# Binder changes against a B30.2/SPRY domain-containing protein

The target is a B30.2/SPRY domain-containing protein from Eupercaria, possibly a single domain of it.

Target sequence: CELTLDTNTLNRKLQLSDGARTVRFVETEQPYPDHPDRFQWWPQVLCSNGLTGRSYWEVACEGRAFVAVSYPSIRRAGEDGHCEFGENDHSWRLNCYGGRYSVCHNSTTTSIRVAVYVDWPAGLLSFYIVGADSLIHLKTFNTTFSEPLHPGFGFWFWPGSSVSLFPAG

Starting minibinder sequence: MSLEGKVAELTERLVRELKASGRVSFTDAEIDNEAMKLMKGFYRWARENGVPVAEYQAGFEEIVRRAIAAMKEYERENQ

A model of the two together, with the target as the first chain:
């Protein structure tokens, strides 16, 4: 599954790089134009991909970030939980801590690779850590989805944290 | 309030919240995860007080380290 960031949803503390394949939490507000779909307070972004089938993707997380899926109807303009991925009934998240808390190896590397699988018709959403030889299953949610699921990413106010998308294939 | 004062305040708050959960044993990761609930407020305070990023980050890690130590002592006291 090839993901495309929806730049109209980017919070202004999120900076794009690497051909819009990396999103990073930064101190300096970016000069994005006003848009009704933009997260106004939470440092979060959605992908434009509306998933309604079986989908799998991987991302690399550095620092303190989270990987999510969300209904597009999630609220955008507020600092309460209705807008925060994983804190409402419109979204689900996996919290990612760089290598220190996400892998058993006490390392200075802060990067981990996370995988997400959605089976929308079956109501299944699964999160994994990508290990050297296999996926390490973390959690499966089982529910009835009522909207397409859009991948999303967010940050725990840890400057320099980033999420990187991989090219298709 | 100084960075040290804020770190001490947030450490006390985190430990109090952990004890209030009714559990006596936590992994380091569980404690860090609970501490992240404090990051929004701590980040905002740090920006308002001109705290450099490196010091903010070191301060957060110190909150976690202190809470881990406190909860290990708490676990020992309750065995």
């Amino acid at each position: 599954c090839e993901l495309t960031l929806d730049t109209n949803t980017l919070n202004r503390k999120l900076q794009l790089s690497d051909g819009a394949r990396t999103v990073r939490f930064v101190e300096t507000e970016q000069p994005y134009p006003d848009h009704p779909d933009r997260f106004q307070w939470w440092p979060q972004v959605l992908c434009s991909n509306g998933l309604t089938g079986r989908s799998y993707w991987e991302v690399a997380c550095e620092g303190r970030a989270f990987v999510a899926v969300s209904y597009p109807s999630i609220r955008r303009a507020g600092e309460d939980g209705h807008c925060e991925f994983g804190e409402n009934d419109h979204s689900w998240r996996l919290n990612c801590y760089g290598g220190r808390y996400s892998v058993c190896h006490n390392s200075t590397t802060t990067s981990i690779r996370v995988a997400v699988y959605v089976d929308w018709p079956a109501g299944l959403l699964s999160f994994y850590i990508v290990g050297a030889d296999s996926l390490i299953h973390l959690k499966t949610f089982n529910t009835t989805f009522s909207e397409p699921l859009h991948p999303g990413f967010g940050f725990w106010f840890w400057p320099g944290s980033s999420v990187s998308l991989f090219p298709a294939g | 309030m100084s960075l040290e004062g804020k770190v001490a305040e947030l450490t006390e708050r985190l430990v109090r919240e952990l004890k209030a959960s009714g559990r006596v044993s936590f992994t380091d990761a569980e404690i860090d995860n609970e501490a992240m609930k404090l990051m929004k407020g701590f980040y905002r305070w740090a920006r308002e007080n001109g705290v450099p990023v490196a010091e903010y980050q070191a301060g957060f890690e110190e909150i976690v380290r202190r809470a881990i130590a406190a909860m290990k002592e708490y676990e020992r006291e309750n065995q």

All structures and effects on binding described here are computed predictions, not laboratory measurements.

## Met36Gln and Tyr43Trp

Together, Met36Gln and Tyr43Trp, both in the binder's second helix, are predicted to strengthen binding. Met36 lies against target Tyr97 and Trp156, whereas Gln36 keeps the Trp156 contact and hydrogen-bonds to target Arg64. Trp43 gives up the tyrosine's hydrogen bond to target Glu27 but still covers Phe25, Phe157 and Pro159, a hydrophobic patch that plausibly suits the larger ring. Binder Tyr56 also gains contact with target Trp158.

This candidate cannot separate the two effects. Both changes pass into the parent sequence, the design on which the next candidate is built.

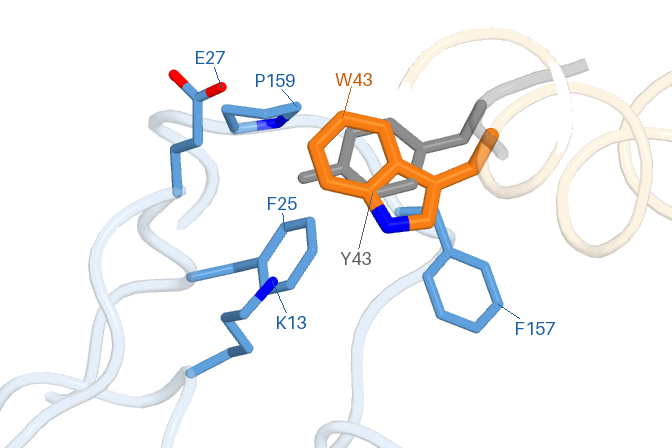
Tyr43Trp, with the old side chain in gray, the new in orange, and target residues including Phe25, Glu27, Phe157 and Pro159 in blue. Here and below, any dashes link polar atoms that lie close in one sampled model; some don't hold up in repeat predictions, and the text doesn't count them.

## Glu61Tyr

With Glu61Tyr, the binder is expected to bind more tightly. In the parent sequence, this third-helix glutamate rests against target Trp158. Tyrosine keeps that contact and also reaches target Tyr101, suggesting that a ring suits these aromatic neighbors better than a carboxylate does. The change is retained.

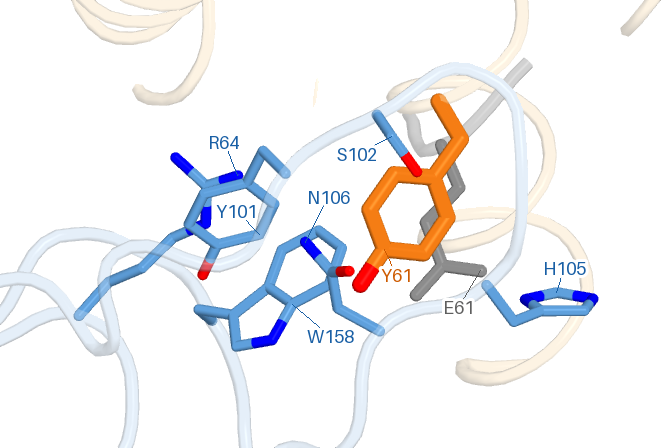
Glu61Tyr with target Arg64, Tyr101 and Trp158.

## Met39Phe

The predicted interface for Met39Phe is far worse than that of the parent sequence. Met39, in the second helix, fits against target Arg64, Phe157 and Trp158. With phenylalanine, the binder cannot be placed reliably, so no new contacts can be described. A rigid ring may be too bulky for a space that accommodates flexible methionine. Met39 stays.

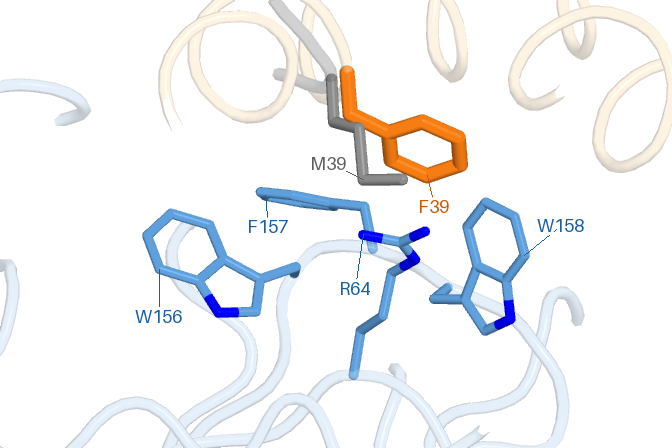
Met39Phe with target Arg64, Trp156, Phe157 and Trp158.

## Arg44Lys

After Arg44Lys, predicted affinity stays about the same. Both side chains form a salt bridge from the second helix to target Glu79, and lysine additionally touches target Trp41. Either positive residue appears adequate, and the parent sequence keeps arginine.

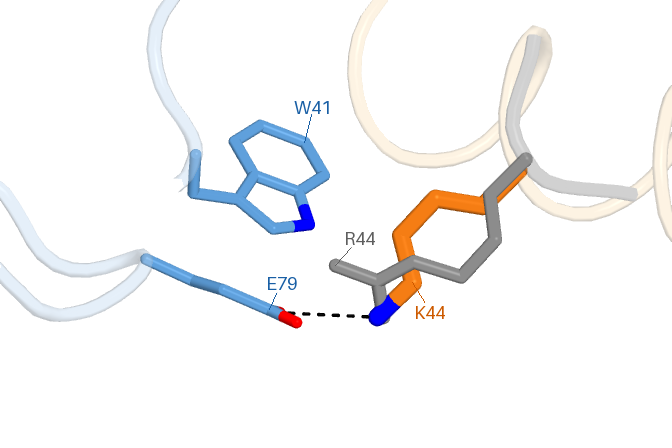
Arg44Lys with target Trp41 and Glu79.

## Trp43Leu

When Trp43Leu is tried, modelled binding drops sharply. Trp43 spans target Phe25, Phe157 and Pro159, while the leucine candidate yields no trustworthy binding arrangement. Tyrosine and tryptophan both reach across this patch, so the likely requirement is a broad aromatic surface, which the smaller leucine lacks. Trp43 is kept.

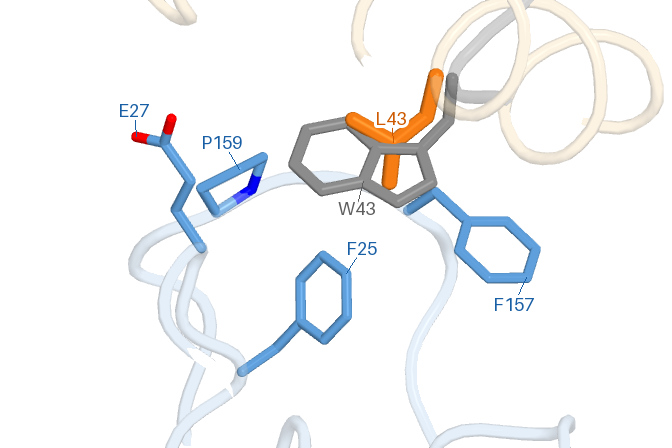
Trp43Leu, overlaid on the parent sequence's pose, with target Phe25, Glu27, Phe157 and Pro159.

## Arg47Gln

The prediction is that Arg47Gln leaves the interface about as strong as before. Arg47, in the second helix, forms a salt bridge with target Glu27, whereas neutral glutamine only grazes Glu27 and Lys13. Binder Asn33 also loses contact with target Tyr97. The salt bridge seems to contribute little, perhaps because water competes for both charges. The change is not adopted.

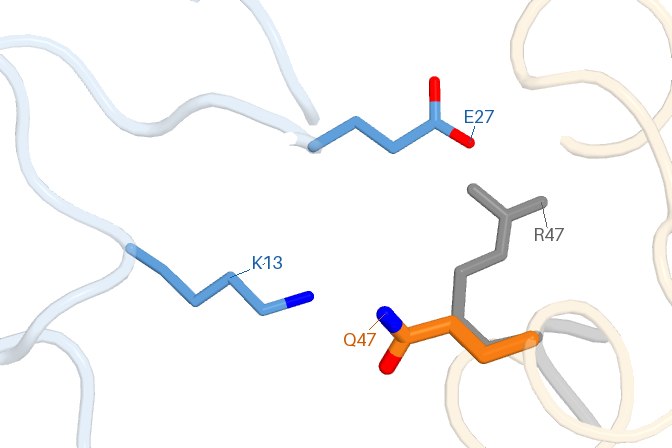
Arg47Gln with target Lys13 and Glu27.

## Val53Leu

Val53Leu is predicted to weaken binding. Both residues sit against target Glu27 and Pro159 from the third helix. The candidate even adds contacts elsewhere, with binder Asp32, Met39 and Tyr61 meeting target Val103, Trp156 and Ser102, respectively. The contacts do not explain the decline, although the longer leucine may shift how the helix sits. Val53 remains.

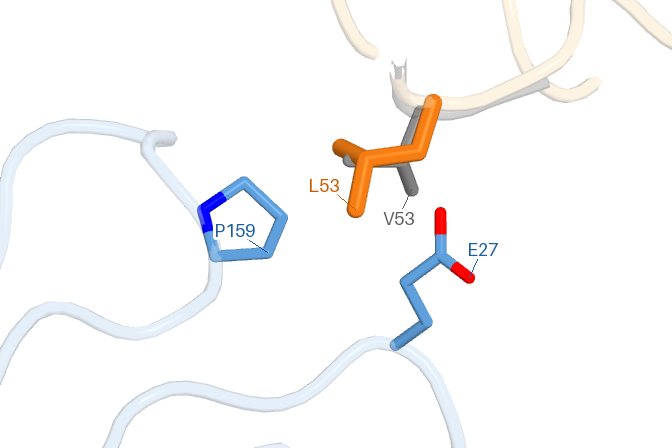
Val53Leu with target Glu27 and Pro159.

## Gln36Met and Tyr61Glu

With Gln36Met and Tyr61Glu, which restore two starting residues, the binder is expected to bind less tightly. Met36 still touches target Tyr97 and Trp156 but cannot make the hydrogen bonds that Gln36 forms with Arg64 and Tyr97 in the parent sequence. Glu61 keeps the contact with target Trp158 and trades Tyr101 for a salt bridge to Arg64.

The result agrees with the earlier gain from Tyr61, but the loss cannot be divided between the two changes. Neither is carried forward.

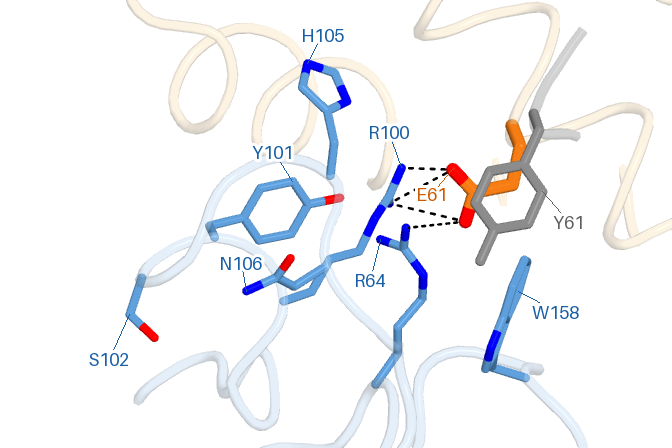
Tyr61Glu with target Arg64, Arg100, Tyr101 and Trp158.

## Gln36Asp

For Gln36Asp, the computed interface is much poorer than that of the parent sequence. Aspartate replaces the hydrogen bond to target Arg64 with a salt bridge, still hydrogen-bonds to Tyr97, and still touches Tyr97 and Trp156. Binder Met39 gains contact with target Trp156, while binder Asn33 loses Tyr97.

These contacts do not account for so large a decline. One possibility is that shielding a short, charged side chain from water among aromatic rings costs more than the salt bridge returns. Gln36 is kept.

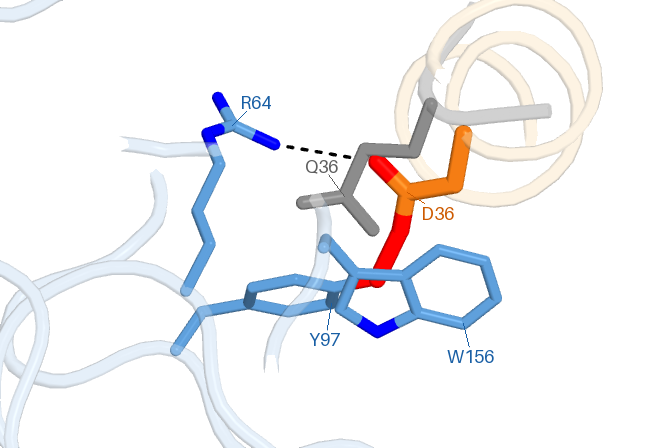
Gln36Asp with target Arg64, Tyr97 and Trp156.

## Phe60His

Following Phe60His, affinity is predicted to decrease. Phe60, in the third helix, lies against both Arg64 and Trp158 of the target, while histidine reaches only Trp158. Binder Asn33 loses its contact with target Tyr97 and binder Gln36 loses its hydrogen bond to it, though Met39 picks up target Trp156. The smaller, more polar ring probably fills the site less well. Phe60 stays.

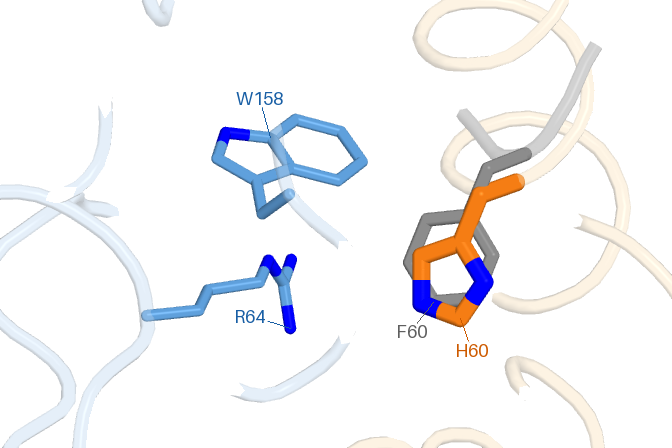
Phe60His with target Arg64 and Trp158.

## Tyr56Phe

On testing Tyr56Phe, modelled binding falls steeply. Tyr56, in the third helix, touches target Trp158 and hydrogen-bonds to the backbone of target Phe157. Phenylalanine preserves the ring contact but loses the hydrogen bond, and a new contact between binder Met39 and target Trp156 does not compensate. Since only a hydroxyl is removed, that bond likely anchors the binder to the loop. Tyr56 is retained.

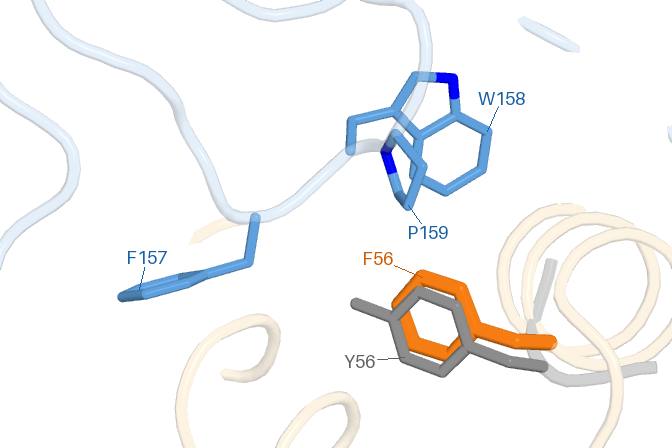
Tyr56Phe with target Phe157, Trp158 and Pro159.

## Met39Asn

The model indicates that Met39Asn strengthens the interface. Asparagine exchanges methionine's contacts with target Arg64, Phe157 and Trp158 for a hydrogen bond to the Trp156 backbone. Binder Asn33 gains a hydrogen bond to target Asn95 and binder Lys37 meets Trp156, while Gln36 disengages from target Tyr97.

Considered alongside Met39Phe, this suggests a confined site where a small group that bonds to the backbone is worth more than hydrophobic bulk. Asn39 joins the parent sequence.

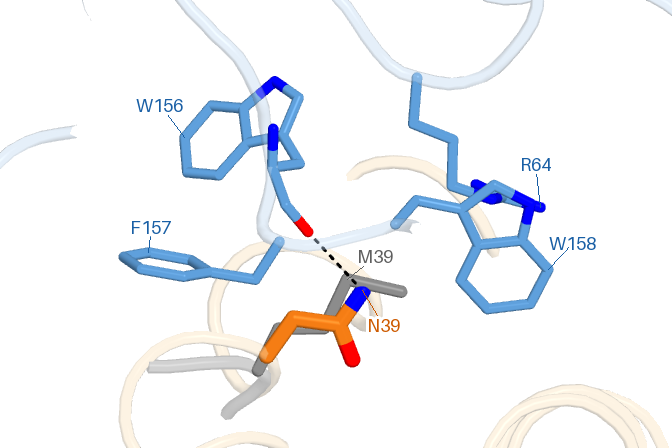
Met39Asn with target Arg64, Trp156, Phe157 and Trp158.

## Tyr61Pro

Tyr61Pro is predicted to weaken binding greatly. Tyr61 rests on target Tyr101 and Trp158, whereas the proline candidate has no dependable placement on the target. Glutamate supports a bound structure without a ring, so losing the ring is unlikely to be the whole cause. Proline lacks a backbone amide hydrogen and may distort the third helix. Tyr61 remains.

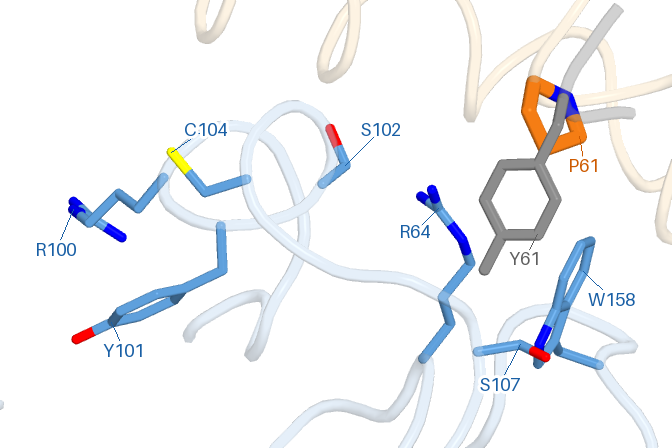
Tyr61Pro with target Arg64, Tyr101 and Trp158.

## Lys40Pro

With Lys40Pro, the binder is expected to bind more tightly. Lys40, in the second helix, touches target Trp41, Trp42 and Phe157 and hydrogen-bonds to the Glu79 backbone. Proline keeps only Trp42 and Phe157, and binder Asn33 loses its hydrogen bond to target Asn95.

The lost contacts leave the gain unexplained. A compact, uncharged ring may sit well against these aromatic residues, and this part of the helix appears to tolerate proline. The change is retained.

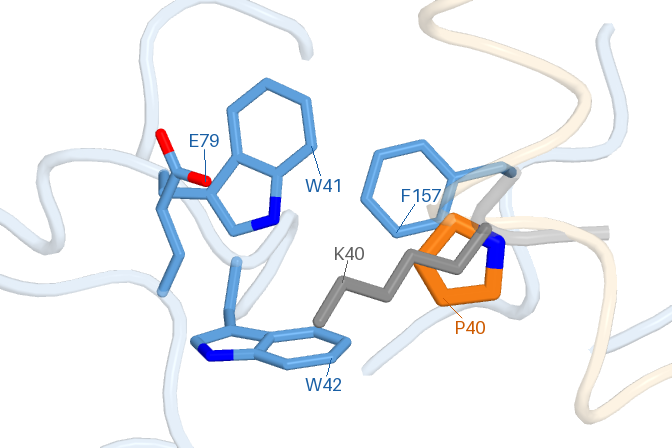
Lys40Pro with target Trp41, Trp42, Glu79 and Phe157.

## Gln36Met

The modelled interface for Gln36Met alone is weaker than that of the parent sequence. Gln36 hydrogen-bonds to target Arg64 and touches Trp156. Methionine touches both, as well as Tyr97, but forms no hydrogen bond, and binder Lys37 loses contact with Trp156. Together with Gln36Asp, this suggests that the site prefers a side chain that is polar but neutral. Gln36 is kept.

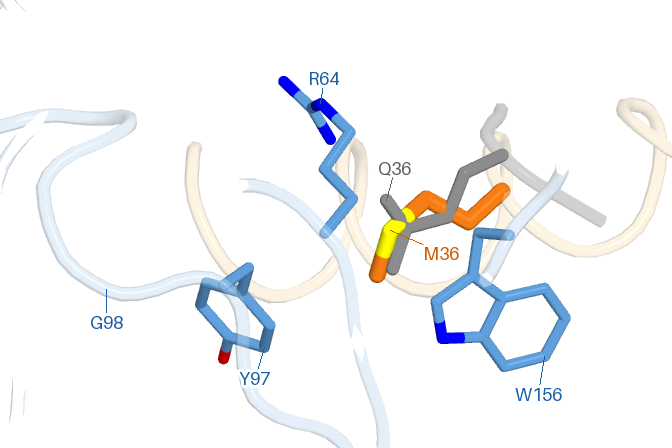
Gln36Met with target Arg64, Tyr97 and Trp156.

## Final design

The best design overall is the Lys40Pro candidate, which carries Met36Gln, Met39Asn, Lys40Pro, Tyr43Trp and Glu61Tyr. Its interface is predicted with confidence, and its computed binding is far better than that of the starting design.

Final sequence: MSLEGKVAELTERLVRELKASGRVSFTDAEIDNEAQKLNPGFWRWARENGVPVAEYQAGFYEIVRRAIAAMKEYERENQ

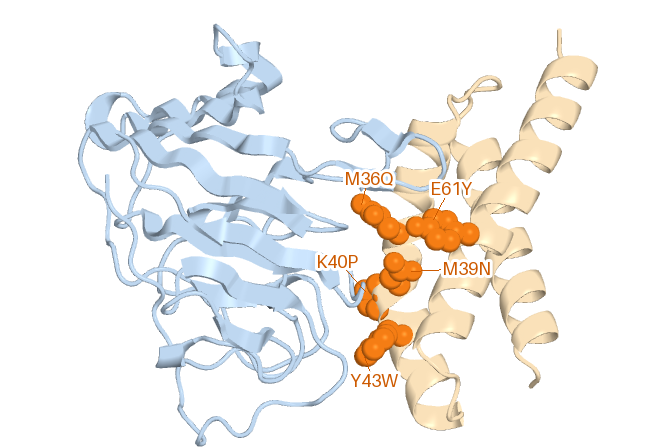
The final complex, with the target in pale blue, the binder in pale orange and side chains that differ from the start as orange spheres.

## What the predictions favor for this target

The predictions favor a binder whose second and third helices engage the target loop from Trp156 to Pro159. Binder position 43 needs a large aromatic side chain over target Phe25, Phe157 and Pro159. Phe60 and Tyr61 supply rings against target Trp158, while Pro40 meets target Trp42 and Phe157. Compact valine is preferred at binder position 53.

Neutral hydrogen-bonding groups complete the interface: binder Tyr56 and Asn39 bond to the backbone of target Phe157 and Trp156, respectively, and binder Gln36 bonds to target Arg64. Charged positions tested further along the second helix are more permissive, with binder position 44 accepting lysine and 47 accepting glutamine.

The predictions argue most strongly against aspartate at binder position 36, phenylalanine at 39, leucine at 43, loss of the hydroxyl at 56 and proline at 61. Methionine at 36, leucine at 53 and histidine at 60 are also disfavored.